Interviewer: The target is a DUF4440 domain-containing protein from Gammaproteobacteria.

Target sequence: MLTNENENKVLQAVKLASEQWKAAFNRGDSVGCAAQYEVDAVMNATPFGQFKGREAIQGFWQQLIADGFSDVDYVEPKITVINEQSAVLTSGWKMNNASGVITNELWVLQSDGSAKLREDDFAAQ

Starting binder: QSSLYFEMYIILEKLKLYRRLIEEVEEDESLSEEEKEKIISKLRFKYFIYLLKLKNVKREIRREEREERERQ

Backbone model:
């Protein structure tokens, strides 16, 4: 049974974790970006391709930062709680030199109460 | 305005460069297919970086042209 208390717990964990990812990117911290993902998360980053696991995902964010991308922000984010343990975030996104859409950020509660990404699908437009 | 067109020119030259480098690796008979894929994956990533930059600079150019028309 999904209760208001459980729904709010998931929602707040996702809000905190997504802000932590944004803050990490904006300070140039690819380790902090990767920390918001499950160890075996899958990221589909159009047009670049698929990145499986935290190490590959860290490498992607590290390279993007190194190539001069910065100042990420969400554009009209929407978080939809799916069940007691998960939510999906959809949004636009913008950076200094790029913009696009987030079609699927599947956030999952961890045993310590934090949220981490299991799936991350986004596209540059 | 002229700086955006110069930036676009530079980005287009980078895209041409990386496409040419990928072709050269594909044609290099001294490399195994595994070696080619490792090199090409790095070159392809750079190609996509400049593709993102191109999309952005085109959008900025269209925005400035629209704003200029609105000031007329």
């Amino acid at each position: 049974m999904l209760t208001n208390e459980n729904e709010n717990k998931v929602l707040q964990a996702v809000k905190l974790a997504s802000e932590q990812w944004k803050a990490a990117f904006n300070r140039g911290d690819s380790v902090g970006c990767a920390a918001q993902y499950e160890v075996d998360a899958v990221m589909n980053a159009t047009p670049f391709g698929q990145f499986k696991g935290r190490e590959a995902i860290q490498g992607f964010w590290q390279q993007l930062i190194a190539d001069g991308f910065s100042d990420v922000d969400y554009v009209e984010p929407k978080i939809t709680v799916i069940n007691e343990q998960s939510a999906v975030l959809t949004s636009g996104w913008k950076m200094n030199n790029a913009s696009g859409v987030i079609t699927n950020e599947l956030w999952v509660l961890q045993s310590d109460g934090s949220a981490k990404l299991r799936e991350d699908d986004f596209a540059a437009q | 305005q002229s700086s955006l067109y110069f930036e676009m020119y530079i980005i287009l030259e980078k895209l041409k460069l990386y496409r040419r480098l990928i072709e050269e690796v594909e044609e290099d008979e001294s490399l195994s297919e595994e070696e080619k894929e490792k090199i090409i994956s790095k070159l392809r990533f750079k190609y996509f970086i400049y593709l993102l930059k191109l999309k952005n600079v085109k959008r900025e150019i269209r925005r400035e042209e629209r704003e200029e028309r609105e000031r007329q």

All structures and effects here are computed predictions, and real binding may differ.

I'm thinking about K46R/F48Y for the binder. Worth it?

Designer: Probably not; binding is predicted to fall sharply. In the starting design, our template, binder K46 forms a salt bridge with target D67, and binder F48 rests against target P47 and F48. Although the swaps keep the charge and the ring, the mutant has no reliable placement on the target.

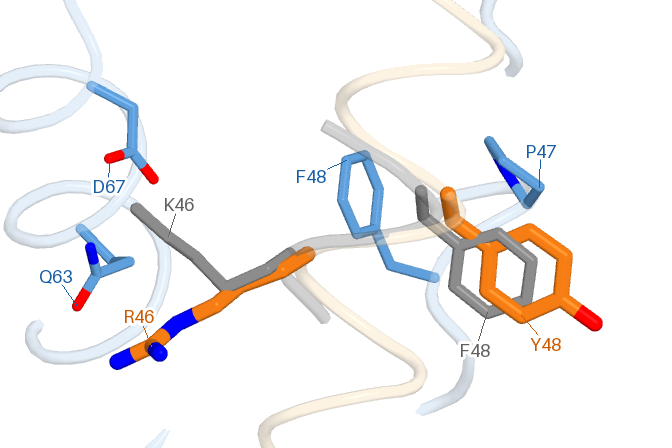
K46R/F48Y overlaid on the template's pose near target P47, F48 and D67, with old side chains gray, new ones orange and target residues blue. Only one of the repeated predictions is pictured each time, with dashes for its possible hydrogen bonds; a bond that most other predictions lack is treated as absent in the text.

Interviewer: Any binding penalty from K46Y/I49V?

Designer: Yes, a large predicted penalty. Tyrosine cannot form the salt bridge, and valine shortens binder I49, which lies against target F48, D67 and F69. No dependable complex emerges to show which matters more.

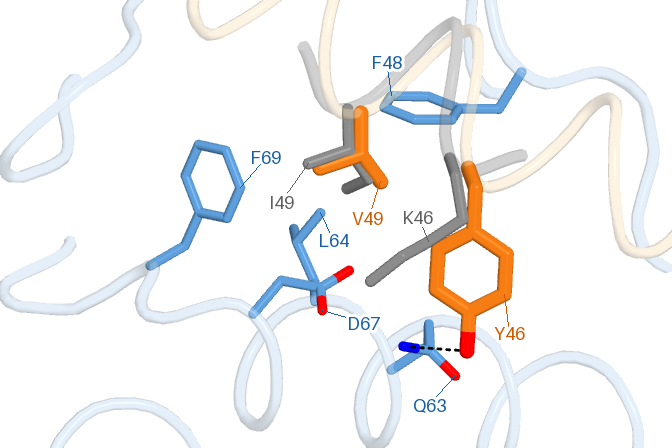
K46Y/I49V beside target F48, D67 and F69.

Interviewer: What does K46Q/N56S do to binding?

Designer: Predicted binding becomes weaker. Binder Q46 still reaches target D67, but through a hydrogen bond without charge pairing. Binder N56 lay against target N97 and A98; serine touches only N97, hydrogen-bonding to its backbone. Binder L52 also trades target P47 for A98. The lost salt bridge may contribute to the decline.

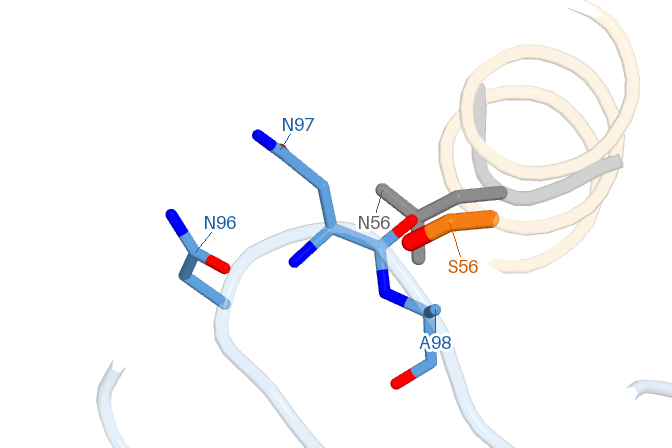
N56S near target N96, N97 and A98.

Interviewer: Is F45I/K46R worth trying?

Designer: Probably not; binding is expected to fall. Binder F45, on the second helix, sets its ring against target F48, F60 and Q63. Isoleucine may cover that aromatic patch less well, but arginine also alters the partner of target D67, and the resulting pose is uncertain.

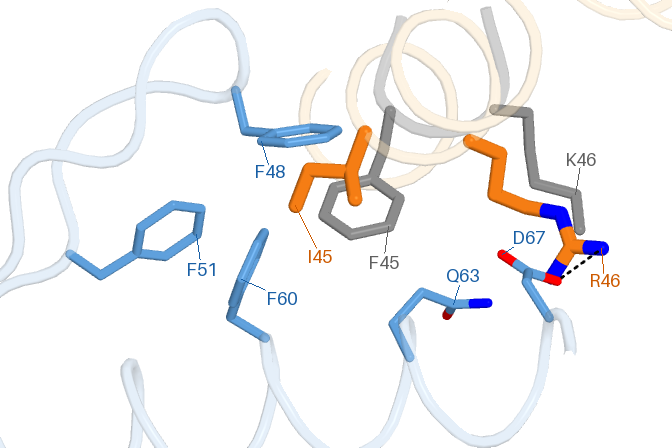
F45I/K46R near target F48, F60, Q63 and D67.

Interviewer: Does L52Q/R59P carry a penalty?

Designer: Yes, a heavy one is predicted, with no convincing pose. Binder L52 nestles among target P47, F48, F69 and A124, a nonpolar setting likely to suit glutamine poorly. Binder R59 only grazes target A98 and S99, but proline could disrupt its helix.

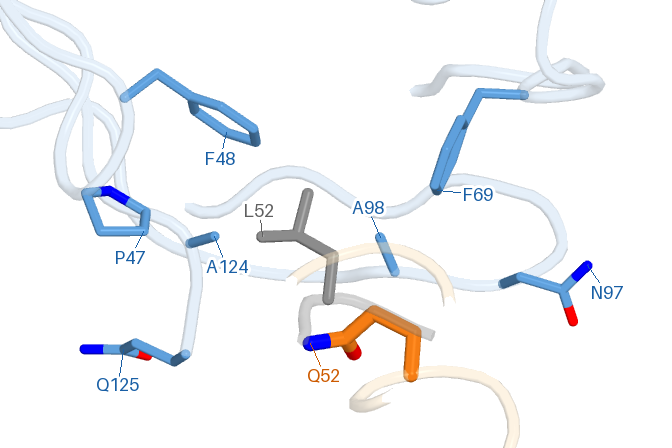
L52Q among target P47, F48, F69 and A124.

Interviewer: What consequence does F48H/K55L have?

Designer: Predicted binding becomes much stronger, and this is the new template. Binder H48 keeps the old ring's contacts with target P47 and F48. Where binder K55 only brushed target A124 and Q125, leucine settles against both. Binder L51 gains contact with target P47, and binder L52 with target A98. Broader nonpolar packing may explain the gain, though neither swap can take sole credit.

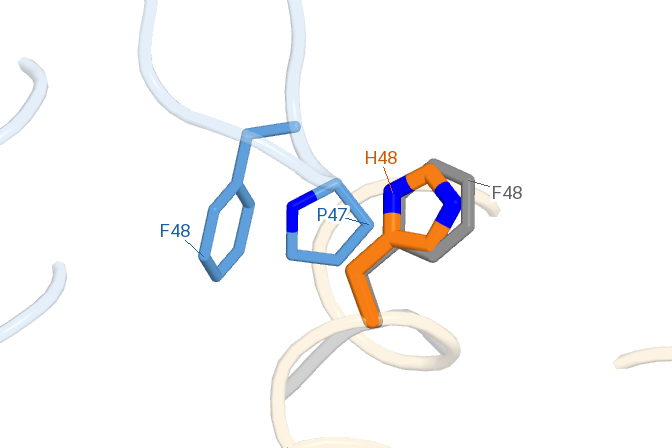
F48H beside target P47 and F48.

Interviewer: How about I49S/R59I? Worth it?

Designer: Probably, yes. A large gain is predicted, so the template now includes these too. Binder S49 gives up isoleucine's contact with target F48, still touches D67 and F69, and adds a hydrogen bond to D67. Binder R59 had come to hydrogen-bond with target S99 and the Q125 backbone; isoleucine merely skims them.

Meanwhile, binder F45 reaches target L64, binder K46 leans against target D67, and binder K53 regains a hydrogen bond to that aspartate's backbone. A small polar residue at 49 may let the helix sit more snugly there.

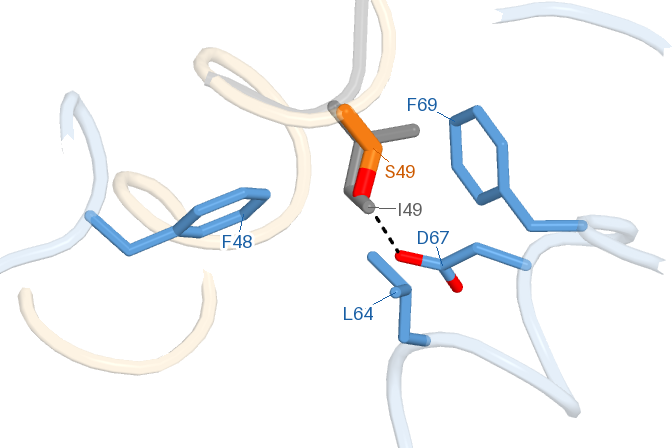
I49S near target F48, L64, D67 and F69.

Interviewer: Would F45M/L51F cost any binding?

Designer: Yes, a great deal in the prediction. Flexible methionine replaces the binder ring covering target F48, F60, Q63 and L64, while phenylalanine adds bulk where binder L51 now scarcely meets target P47. The mutant finds no trustworthy fit.

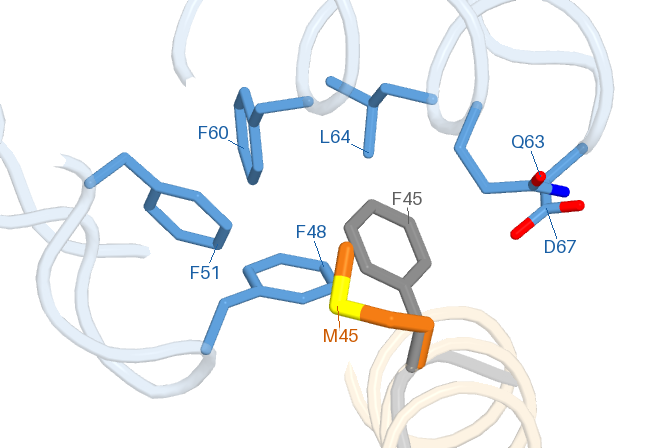
F45M superimposed on the template's pose by target F48, F60, Q63 and L64.

Interviewer: How does L52M/K53M affect binding?

Designer: Modelled binding becomes far weaker, and the placement is uncertain. Binder L52 fits against target P47, F48, F69, A98 and A124, while binder K53 lies on target F69 and hydrogen-bonds to the D67 backbone. Methionine stays nonpolar at 52 but changes the shape, and at 53 it lacks lysine's hydrogen-bond donor.

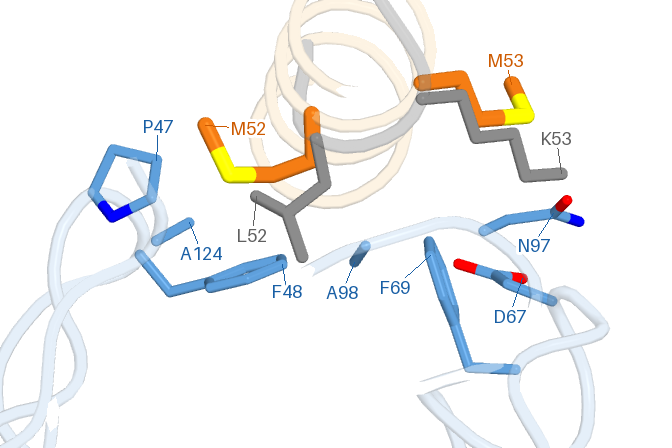
L52M/K53M overlaid on the template's pose near target F48, D67, F69 and A124.

Interviewer: Is F45H/L55F worth making?

Designer: Probably not; a steep drop is predicted. Histidine brings polarity to the binder ring facing target F48 and F60, and phenylalanine may be too bulky where leucine meets target A124 and Q125. Without a reliable pose, both explanations are tentative.

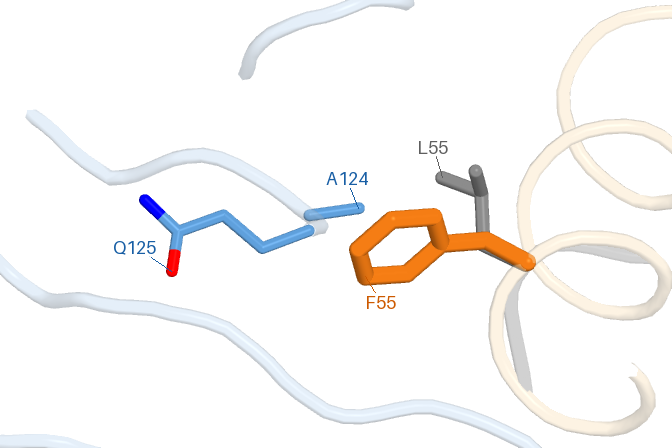
L55F on the template's pose beside target A124 and Q125.

Interviewer: Any penalty from F45Y/K46L?

Designer: Yes, a severe predicted penalty. The binder adopts a different pose, in which Y45 has no lasting target contact and L46 just grazes target T80. The former aromatic packing and the salt bridge to target D67 are gone, suggesting that this pair helps position the helix.

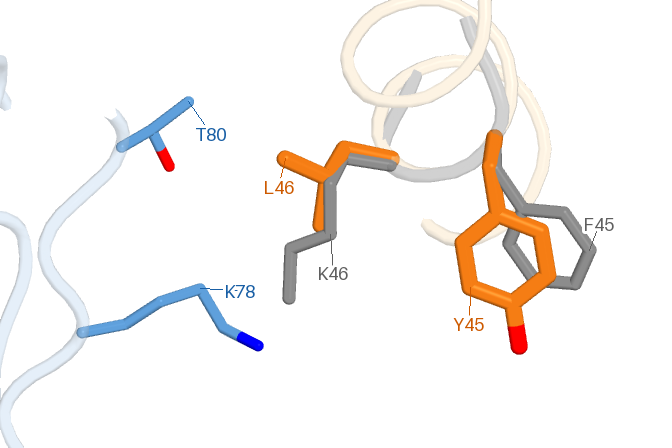
F45Y/K46L near target K78 and T80, with the old binder laid onto the new pose.

Interviewer: What follows for binding from L52K/L55F?

Designer: It is expected to weaken greatly. Lysine puts a charge where binder L52 meets target F48 and F69, and burying a charge is usually costly. Phenylalanine also enlarges the side chain facing target A124 and Q125. No firm arrangement is predicted.

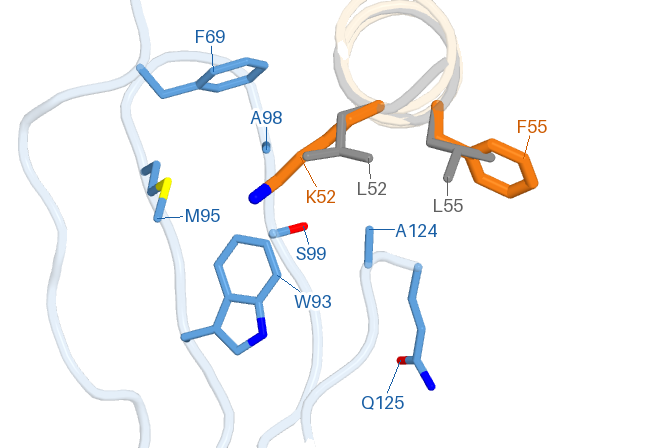
L52K/L55F superimposed on the template's pose near target F69, A98, A124 and Q125.

Interviewer: I'm considering L51I/L52D. Worth it?

Designer: Probably not; predicted binding falls a long way, leaving the pose in doubt. Binder L51 has only a glancing contact with target P47, but L52 is central to the nonpolar interface. Short, charged aspartate seems a poor substitute there, and both new residues favor helices less than leucine does.

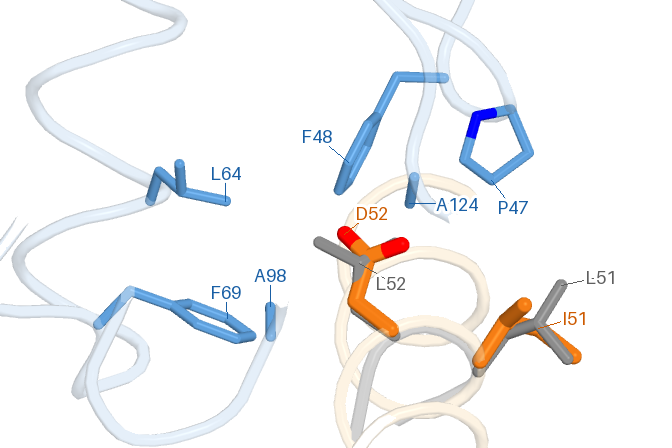
L51I/L52D overlaid on the template's pose near target P47, F48 and F69.

Interviewer: Is there a penalty for L51I/L52K?

Designer: Yes, a large one is predicted, again without a settled pose. Mutants with either charge at binder 52 fare poorly, consistent with its nonpolar target neighbors F48 and F69. This one shares L51I with the aspartate mutant, though, so that swap could contribute.

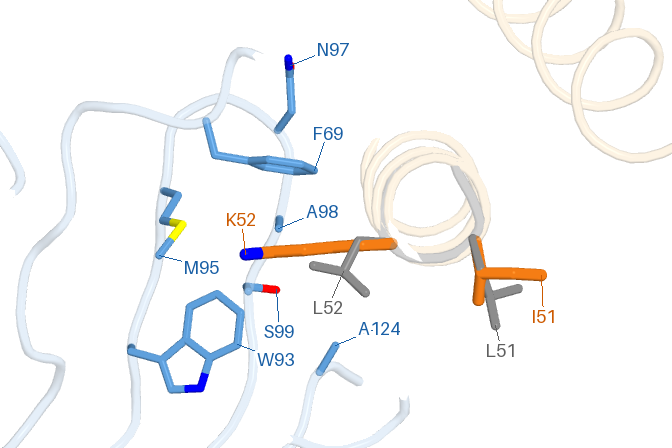
L51I/L52K on the template's pose near target F69, A98 and A124.

Interviewer: What effect does H48L/I59T have?

Designer: Predicted binding becomes much weaker. Binder L48 touches target P47 and F48 just as histidine did. Binder T59 loses isoleucine's faint contact with target S99 and Q125, and binder K53 picks up target N97. These small changes don't explain so large a drop.

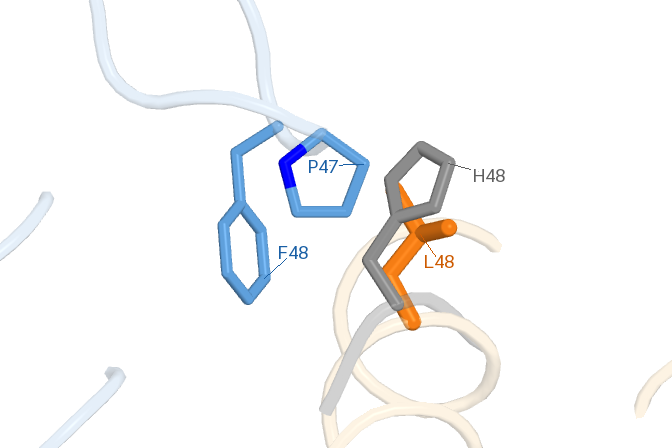
H48L beside target P47 and F48.

Interviewer: Would L52F/L55R be worthwhile?

Designer: Probably not; a major loss is predicted, with no credible placement. Phenylalanine is nonpolar but may crowd binder L52's site between target F48, F69 and A124. Arginine puts a long, charged side chain back at binder 55, where leucine sat against target A124 and Q125.

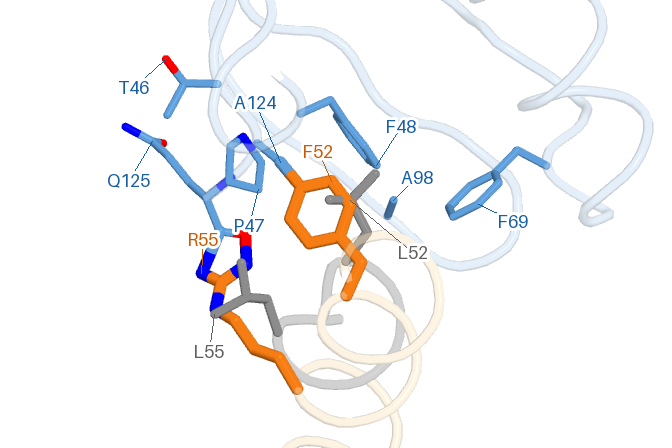
L52F/L55R near target F48, F69, A124 and Q125.

Interviewer: Which design comes out best overall?

Designer: The one carrying F48H/I49S/K55L/R59I. It is predicted to bind far better than the start, with a confidently modelled interface.

Final binder: QSSLYFEMYIILEKLKLYRRLIEEVEEDESLSEEEKEKIISKLRFKYHSYLLKLLNVKIEIRREEREERERQ

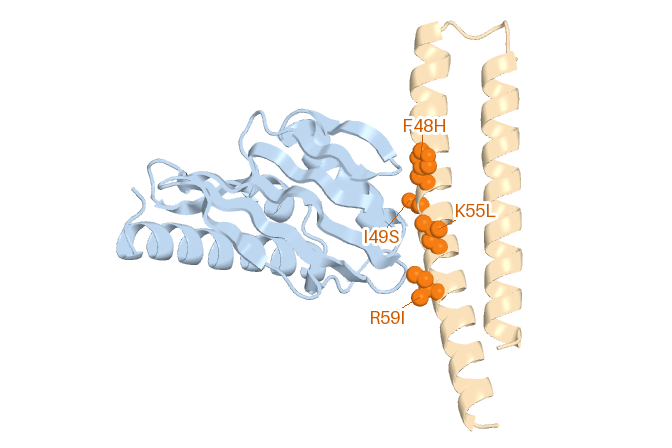
The final complex, with the target pale blue, the binder pale orange and side chains that differ from the start as orange spheres.

Interviewer: So what does this target want from a binder?

Designer: The predictions favor one helix face that combines nonpolar packing with polar contacts to target D67. The packing comes from binder F45 against target F48, F60, Q63 and L64, binder L52 against target P47, F48, F69, A98 and A124, and binder L55 against target A124 and Q125.

Around target D67, they favor lysine at binder 46 for the salt bridge, a small hydrogen-bonding serine at 49, and lysine at 53 for the backbone. Binder H48 beside target P47 and F48, and binder N56 beside target N97 and A98, complete the face. Binder I59 belongs to the best combination but makes little contact.

The predictions argue against replacing binder F45 or K46, even with similar residues, against charge, polarity or extra bulk at 52, and against a large ring or a charge at 55. Every swap came paired with another, so these preferences for single positions remain inferences.